Side-chain replacements in a nanobody against DnaJ

The target is the molecular chaperone DnaJ from Actinomycetes, possibly a single domain of it.

Target sequence: MALAPGEYEFTCMDCDGKGIVDVIQVDGRVLPEDCEDCDGSGVVRLEEDEAQEMVDFGRSPLRGPL

Starting nanobody, numbered sequentially like the target: DVQLQESGGGSVQAGGSLTLSCTASGLSSRPRMPGWYRQAPGKERELIATIGIHGGSMYKDSVQGRFIITRDNTGDNTKSTVTLQMNRLKPEDTAVYYCNTLGLRGSGSTWGQGTRVTVSS

Predicted complex (target, then binder):
Amino acid sequence: MALAPGEYEFTCMDCDGKGIVDVIQVDGRVLPEDCEDCDGSGVVRLEEDEAQEMVDFGRSPLRGPL
Amino acid sequence: DVQLQESGGGSVQAGGSLTLSCTASGLSSRPRMPGWYRQAPGKERELIATIGIHGGSMYKDSVQGRFIITRDNTGDNTKSTVTLQMNRLKPEDTAVYYCNTLGLRGSGSTWGQGTRVTVSS
């Protein structure tokens, strides 16, 4: 069944909800940086059509519809 | 306006490999979650792989372990290249393949013409 209209909130897949990622610098050091995909929040919001794509990947929304 | 161009499609026999490329130009910033979609005849377009700016990726079960999405984060933010390495191709992978950015389609992004992949047994 299709999701109800609205936005749905998912855990950010790039940082796995942490909001930060470790980045290897040119000198070899590993430093934390804010995750660019979620602007450091650890979550992303998707409209119902794209949220359905995440559900099809086996993910569940944290909240929605918003 | 953002322009999307898919390339690399073709005809191969089952078990073969192909590499698809997506070039986006006219960008004002790095795409956050580009992805590859495919549309087989008589079916709806479906997302099959997506990748974040920092390399986190997700795949549909039907392609997991056979397809590898990568992105090139080097160079100029006005264009971007995303690649789909397709291995151990099956006839059911036959489709037109498209790239797009998840979550931002209403921001001037449109579908390209796609690139056709035909896998024969």

All structures and outcomes described here are computational predictions, and none has been checked by experiment.

Step 1 applies M33A/G56R/G103Y to the starting nanobody, the initial reference, and the variant scores above it. In CDR2, G56 offers only a backbone hydrogen bond to target D14. R56 keeps that bond, packs against target D14 and D16, and hydrogen-bonds to the backbone of target M13. In CDR1, A33 gives up most of methionine's packing on M13, while in CDR3, Y103 loses glycine's backbone bond to target E50 and finds no stable partner. An arginine beside acidic residues is a plausible source of the gain, although its effect is not isolated. All three replacements enter the reference.

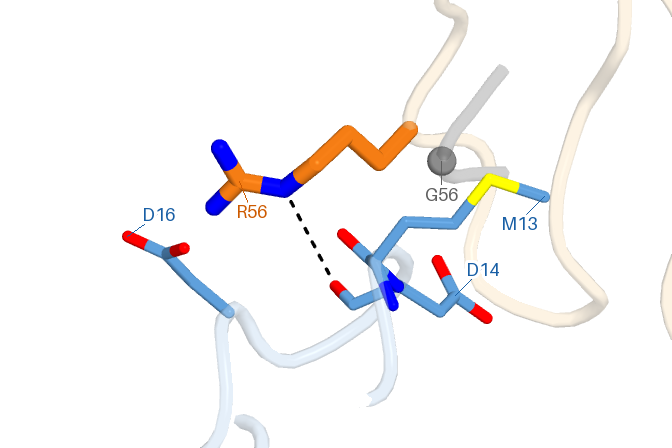
G56R beside target M13, D14 and D16, with the old side chain in gray, the new one in orange and target residues in blue. Throughout, dashed lines are the polar contacts of just the one model drawn; a bond that most other predictions lack is treated as absent in the text.

Step 2, R32N/G52R/I53P, scores far below the reference and is discarded. No reliable binding mode emerges, so only the old contacts can guide an explanation. Binder R32 packs on target D37 and pairs with D39, and the backbone of binder I53 hydrogen-bonds to D14 and D37. Asparagine removes the charge, proline has no amide hydrogen to donate, and arginine may be too large for position 52.

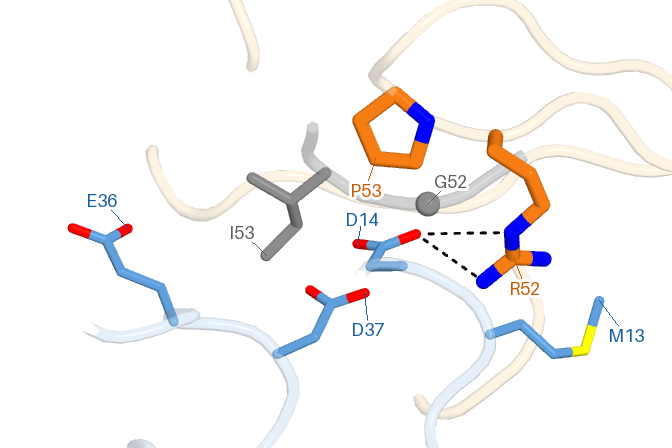
G52R and I53P with target M13, D14, E36 and D37.

In step 3, G52S/R105K is predicted to bind much more weakly, again without a dependable docked structure. In the reference, binder G52 only grazes target D14 and D37, and R105 in CDR3 bonds to target E50 through its backbone. These contacts do not explain so large a loss from such modest changes, and neither replacement is kept.

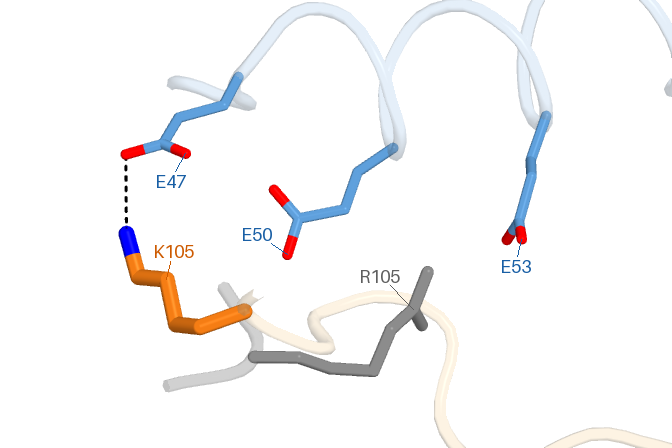
R105K with target E47, E50 and E53.

The pair R32S/I53S, in step 4, scores below the reference. Binder S53 retains the backbone bonds to target D14 and D37 and adds a hydrogen bond to D37, but loses isoleucine's packing on E36 and D37. Binder S32 hardly reaches D37 and cannot form arginine's salt bridge with D39. The new polar contact apparently does not repay these losses, and the reference stands.

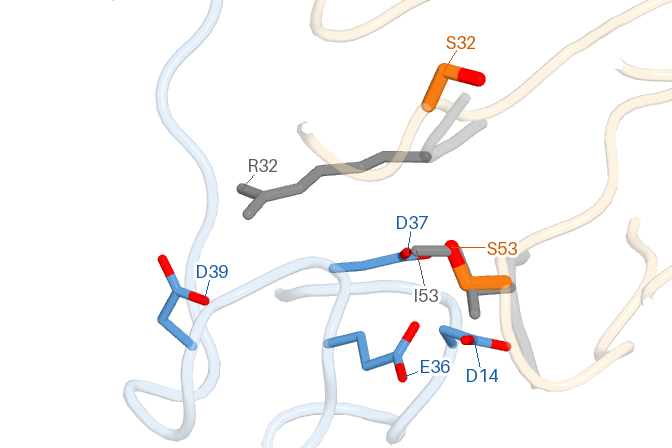
I53S and R32S with target D14, E36, D37 and D39.

Step 5 introduces P31R/L104R, and predicted binding becomes much tighter. P31 in CDR1 has no lasting target contact, whereas R31 forms salt bridges with target E33 and E36. L104 in CDR3 merely brushes target E50, whereas R104 bonds to it through the backbone and pairs with E53 on the same helix. The nanobody also shifts: its A33 now packs on target D14 and makes a backbone bond to D37, while its R30 and R32 lose their salt bridges to E36 and D39, respectively. Matching two separate acidic patches with positive charges probably drives the gain. This variant becomes the reference.

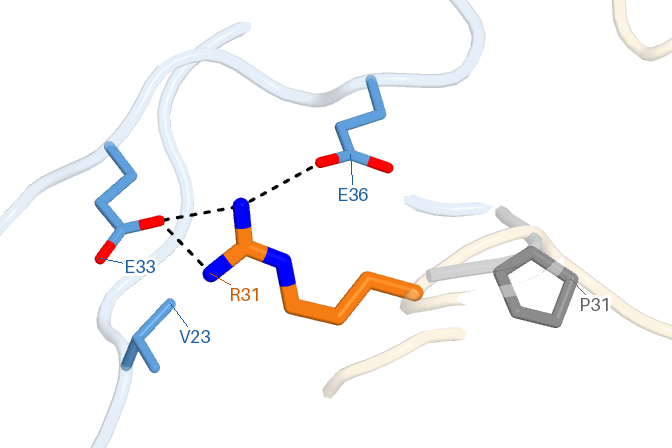
P31R with target V23, E33 and E36, the old binder superimposed on the new pose.

With G52A/I53S, step 6 scores above the reference. The methyl group of binder A52 packs on target D14, which glycine scarcely touches. Binder S53 preserves the backbone bonds to D14 and the packing on target V21, and trades isoleucine's packing on D14 for a hydrogen bond, a suitable match for a carboxylate. Elsewhere, binder Y103 gains packing on target M54, and R105 pairs with target E7. I53S also appears in step 4, with a different partner and pose, so its value may depend on context. Both replacements are carried forward.

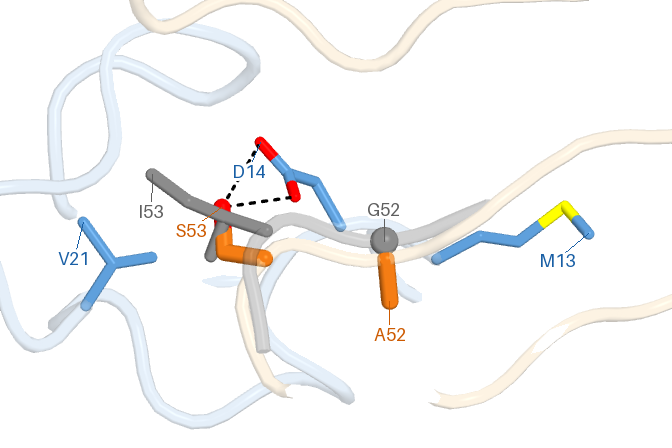
I53S and G52A with target M13, D14 and V21.

Step 7 tests R32Y/T50L/S53T, which falls far below the reference. Binder L50 reaches target M13 and M54 as well as F57, which threonine already touches. However, Y32 loses arginine's packing on target D37, and T53 bonds to D37 in place of serine's contacts with D14 and V21. Binder A33 also loses its hold on D14 and D37. The added hydrophobic contact seems a poor exchange for the network around D14, and the variant is dropped.

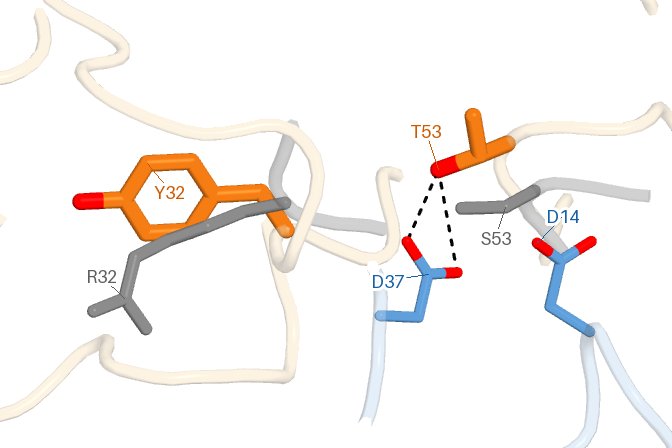
S53T and R32Y with target D14 and D37, the old binder superimposed on the new pose.

Predicted binding is much weaker for R31L/Y59R in step 8. Leucine at binder position 31 cannot pair with target E33 and E36 and makes no persistent contact. The pose moves, and binder A33 parts from target D14 and D37. Position 59 in CDR2 only skims target F57 with either side chain, which points to the loss of R31 as the likelier cause. The reference is unchanged.

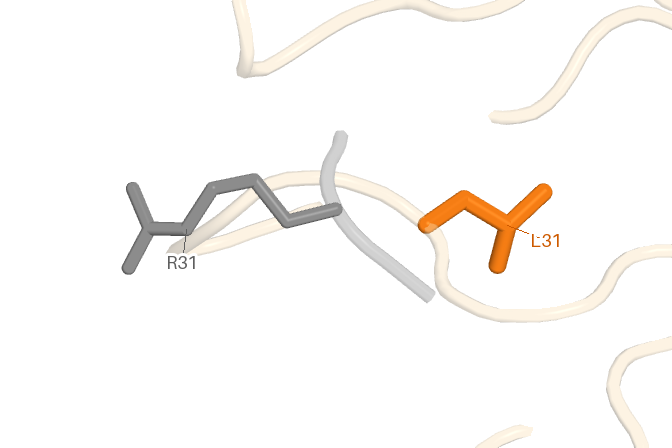
R31L, with the old binder superimposed on the new pose and no target residue near enough to be drawn.

In step 9, R32S/M58D scores below the reference and is set aside. Binder S32 swaps packing on target D37 for a hydrogen bond, and the neighboring R30 and R31 pick up bonds to target E36. In CDR2, M58 lies against target M13 and F57, but D58 keeps only F57. Aspartate suits this nonpolar patch poorly, and together the replacements make the binder more negative against an acidic target, which may outweigh the new bonds.

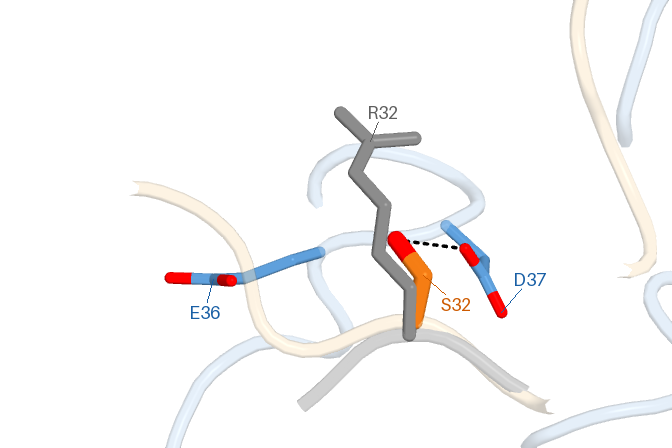
R32S with target E36 and D37.

Step 10, Y103I/R105A, is predicted to bind more weakly and is not adopted. Binder Y103 is by now well seated, packing on target D37, V44, L46 and M54 and hydrogen-bonding to the backbone of M13. Isoleucine retains much of that packing but loses M54 and the hydrogen bond. Binder A105 keeps the backbone bond to target E50 but not the salt bridge with E7. Tyrosine's reach and hydroxyl, arginine's charge, or both appear to matter.

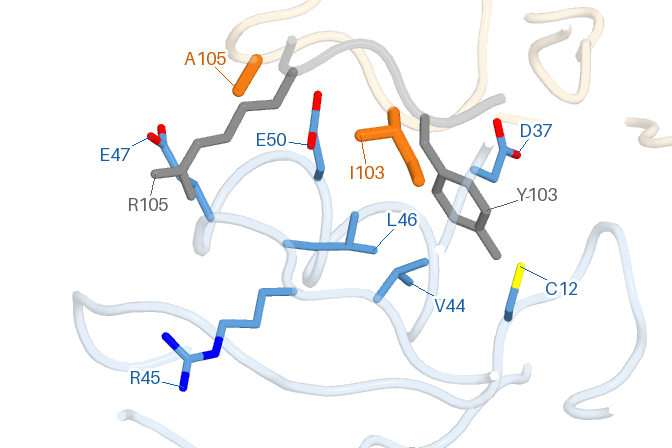
Y103I and R105A with target C12, D37, V44, R45, L46, E47 and E50.

R31G/Y59F scores below the reference in step 11 and is also left behind. Without a side chain, binder position 31 loses its salt bridges to target E33 and E36. Binder F59, like tyrosine, makes only glancing contact with target F57, and framework residues Y37 and L47 lose their packing on target E53. As in step 8, the simplest reading is that R31 is missed.

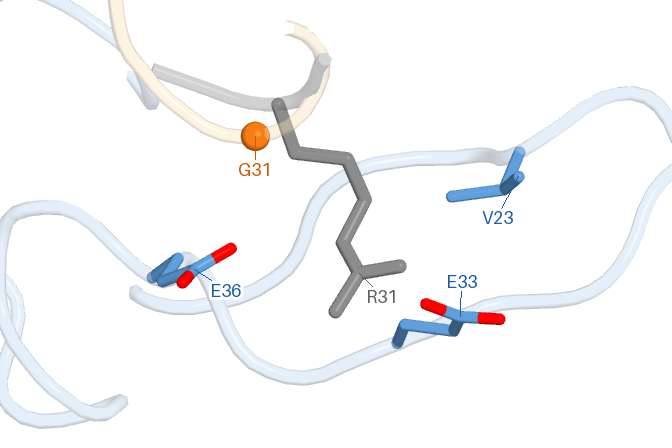
R31G with target V23, E33 and E36.

Step 12 combines S53K/H54M/Y103K and scores far below the reference, which is retained. The variant has no trustworthy pose. Binder H54 contributes little direct contact beforehand, but S53 is closely bonded to target D14, and Y103 covers target V44, L46 and M54. Lysine probably fits one or both sites badly, suggesting that positive charge alone is insufficient even on an acidic target.

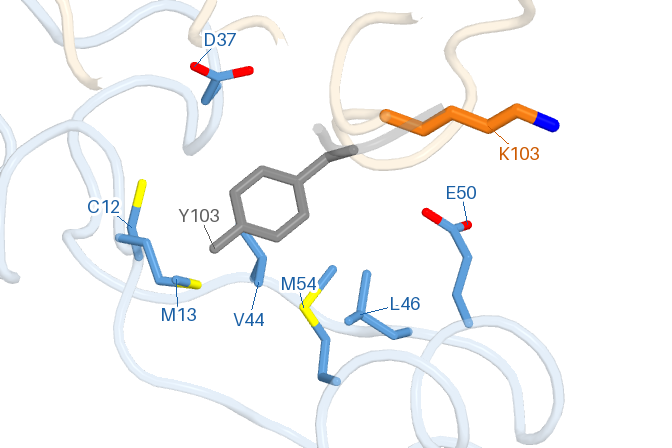
Y103K with target C12, M13, D37, V44, L46, E50 and M54, the variant superimposed on the earlier design's pose.

For R32E/M58F/L102P, in step 13, the prediction is much weaker binding. Binder F58 packs on target M13 and F57 just as methionine does. E32, however, loses arginine's contact with target D37, plausibly through repulsion between like charges. In CDR3, P102 gives up leucine's packing on target M13 and M54 and may also distort the loop. Binder A33 again loses D14 and D37, and none of the replacements is kept.

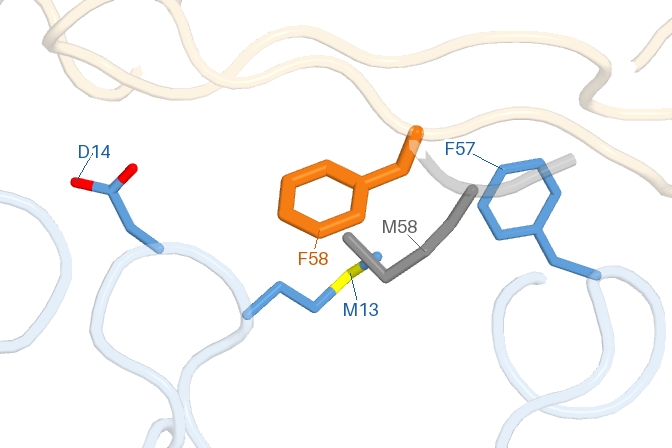
M58F with target M13, D14 and F57.

Step 14 makes the replacements Y103K/R104K, and the result lies far below the reference. Binder K103 barely reaches target L46, abandoning tyrosine's broad contact. K104 retains a positive charge but rests on target D37 instead of engaging E50 and E53. The neighboring L102 and R105 lose target M54 and E7, respectively, so much of CDR3 appears to be dislodged. The variant is rejected.

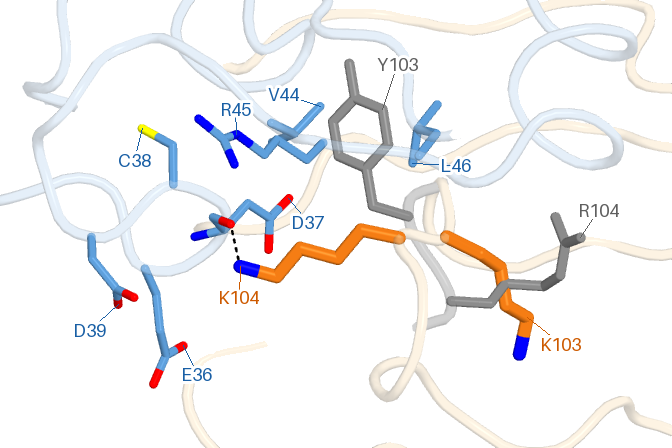
Y103K and R104K with target E36, D37, C38, D39, V44, R45 and L46.

In step 15, R31K/A33L scores below the reference and does not replace it. Binder K31 packs on target E36 but forms neither of arginine's salt bridges, perhaps because its shorter side chain lacks the broad guanidinium group. Binder L33 keeps alanine's contacts and adds target M13, while L47 and Y103 lose their packing on target M54. Either the missing salt bridges or the extra bulk could be responsible.

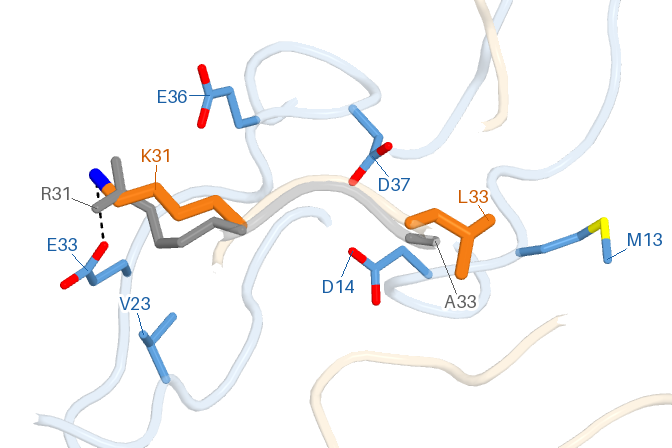
R31K and A33L with target M13, D14, V23, E33, E36 and D37.

Step 16, A33L/R104S, is predicted to bind much more weakly. Binder L33 again packs on target M13 and D14, but here the backbone bond to D37 disappears. Binder S104 makes a backbone bond to target E53 in place of arginine's salt bridge and its contacts with E50. The pose shifts, separating binder R31 from target E33 and A52 from D14. The loss exceeds that of step 15, which shares A33L, consistent with R104 serving as an anchor. The reference stays.

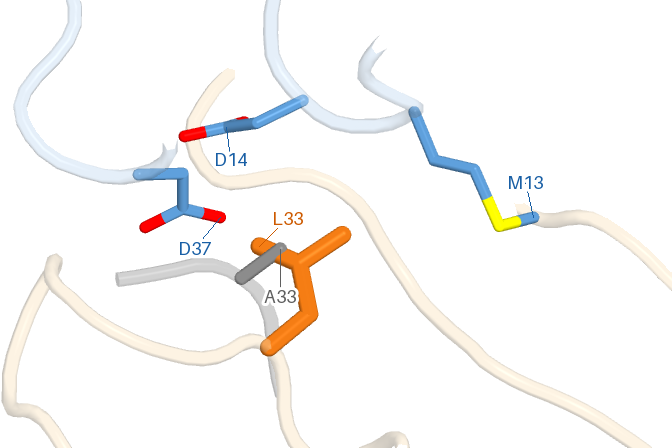
A33L with target M13, D14 and D37.

The best design is therefore the one from step 6, carrying P31R/M33A/G52A/I53S/G56R/G103Y/L104R. It scores far above the starting nanobody, and its interface is predicted with confidence.

Final sequence: DVQLQESGGGSVQAGGSLTLSCTASGLSSRRRAPGWYRQAPGKERELIATIASHGRSMYKDSVQGRFIITRDNTGDNTKSTVTLQMNRLKPEDTAVYYCNTLYRRGSGSTWGQGTRVTVSS

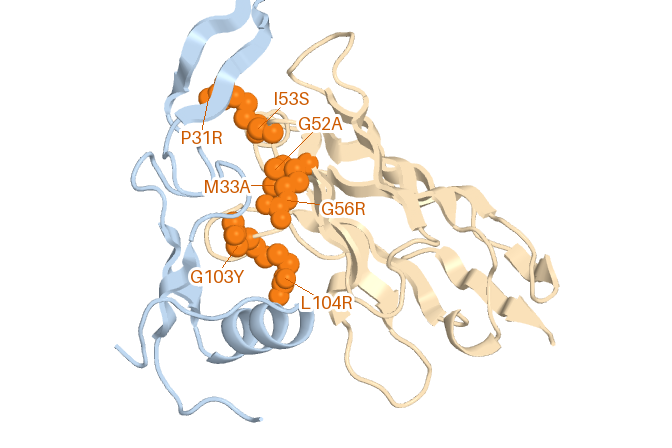
The whole final complex, with the target in pale blue, the binder in pale orange and side chains that differ from the start as orange spheres.

The predictions favor a binder that places arginines against this target's acidic patches: R31 at target E33 and E36, R104 at E50 and E53, and, in likely supporting roles, R32 at D37, R56 at D16 and R105 at E7. Around target D14 they favor small binder residues, A33, A52 and S53, which allow close packing and hydrogen bonding. The nonpolar surface formed by target M13, V44, L46, M54 and F57 is best covered by hydrophobic binder side chains such as L47, M58, L102 and Y103, with the tyrosine also supplying a hydrogen bond.

The predictions disfavor variants with acidic residues at binder positions 32 or 58, proline at 53 or 102, anything larger than alanine tried at 52, and lysine in place of Y103 or the interface arginines. Because every step changes several residues, these preferences remain inferences, best supported where they recur, as at positions 31, 32, 103 and 104.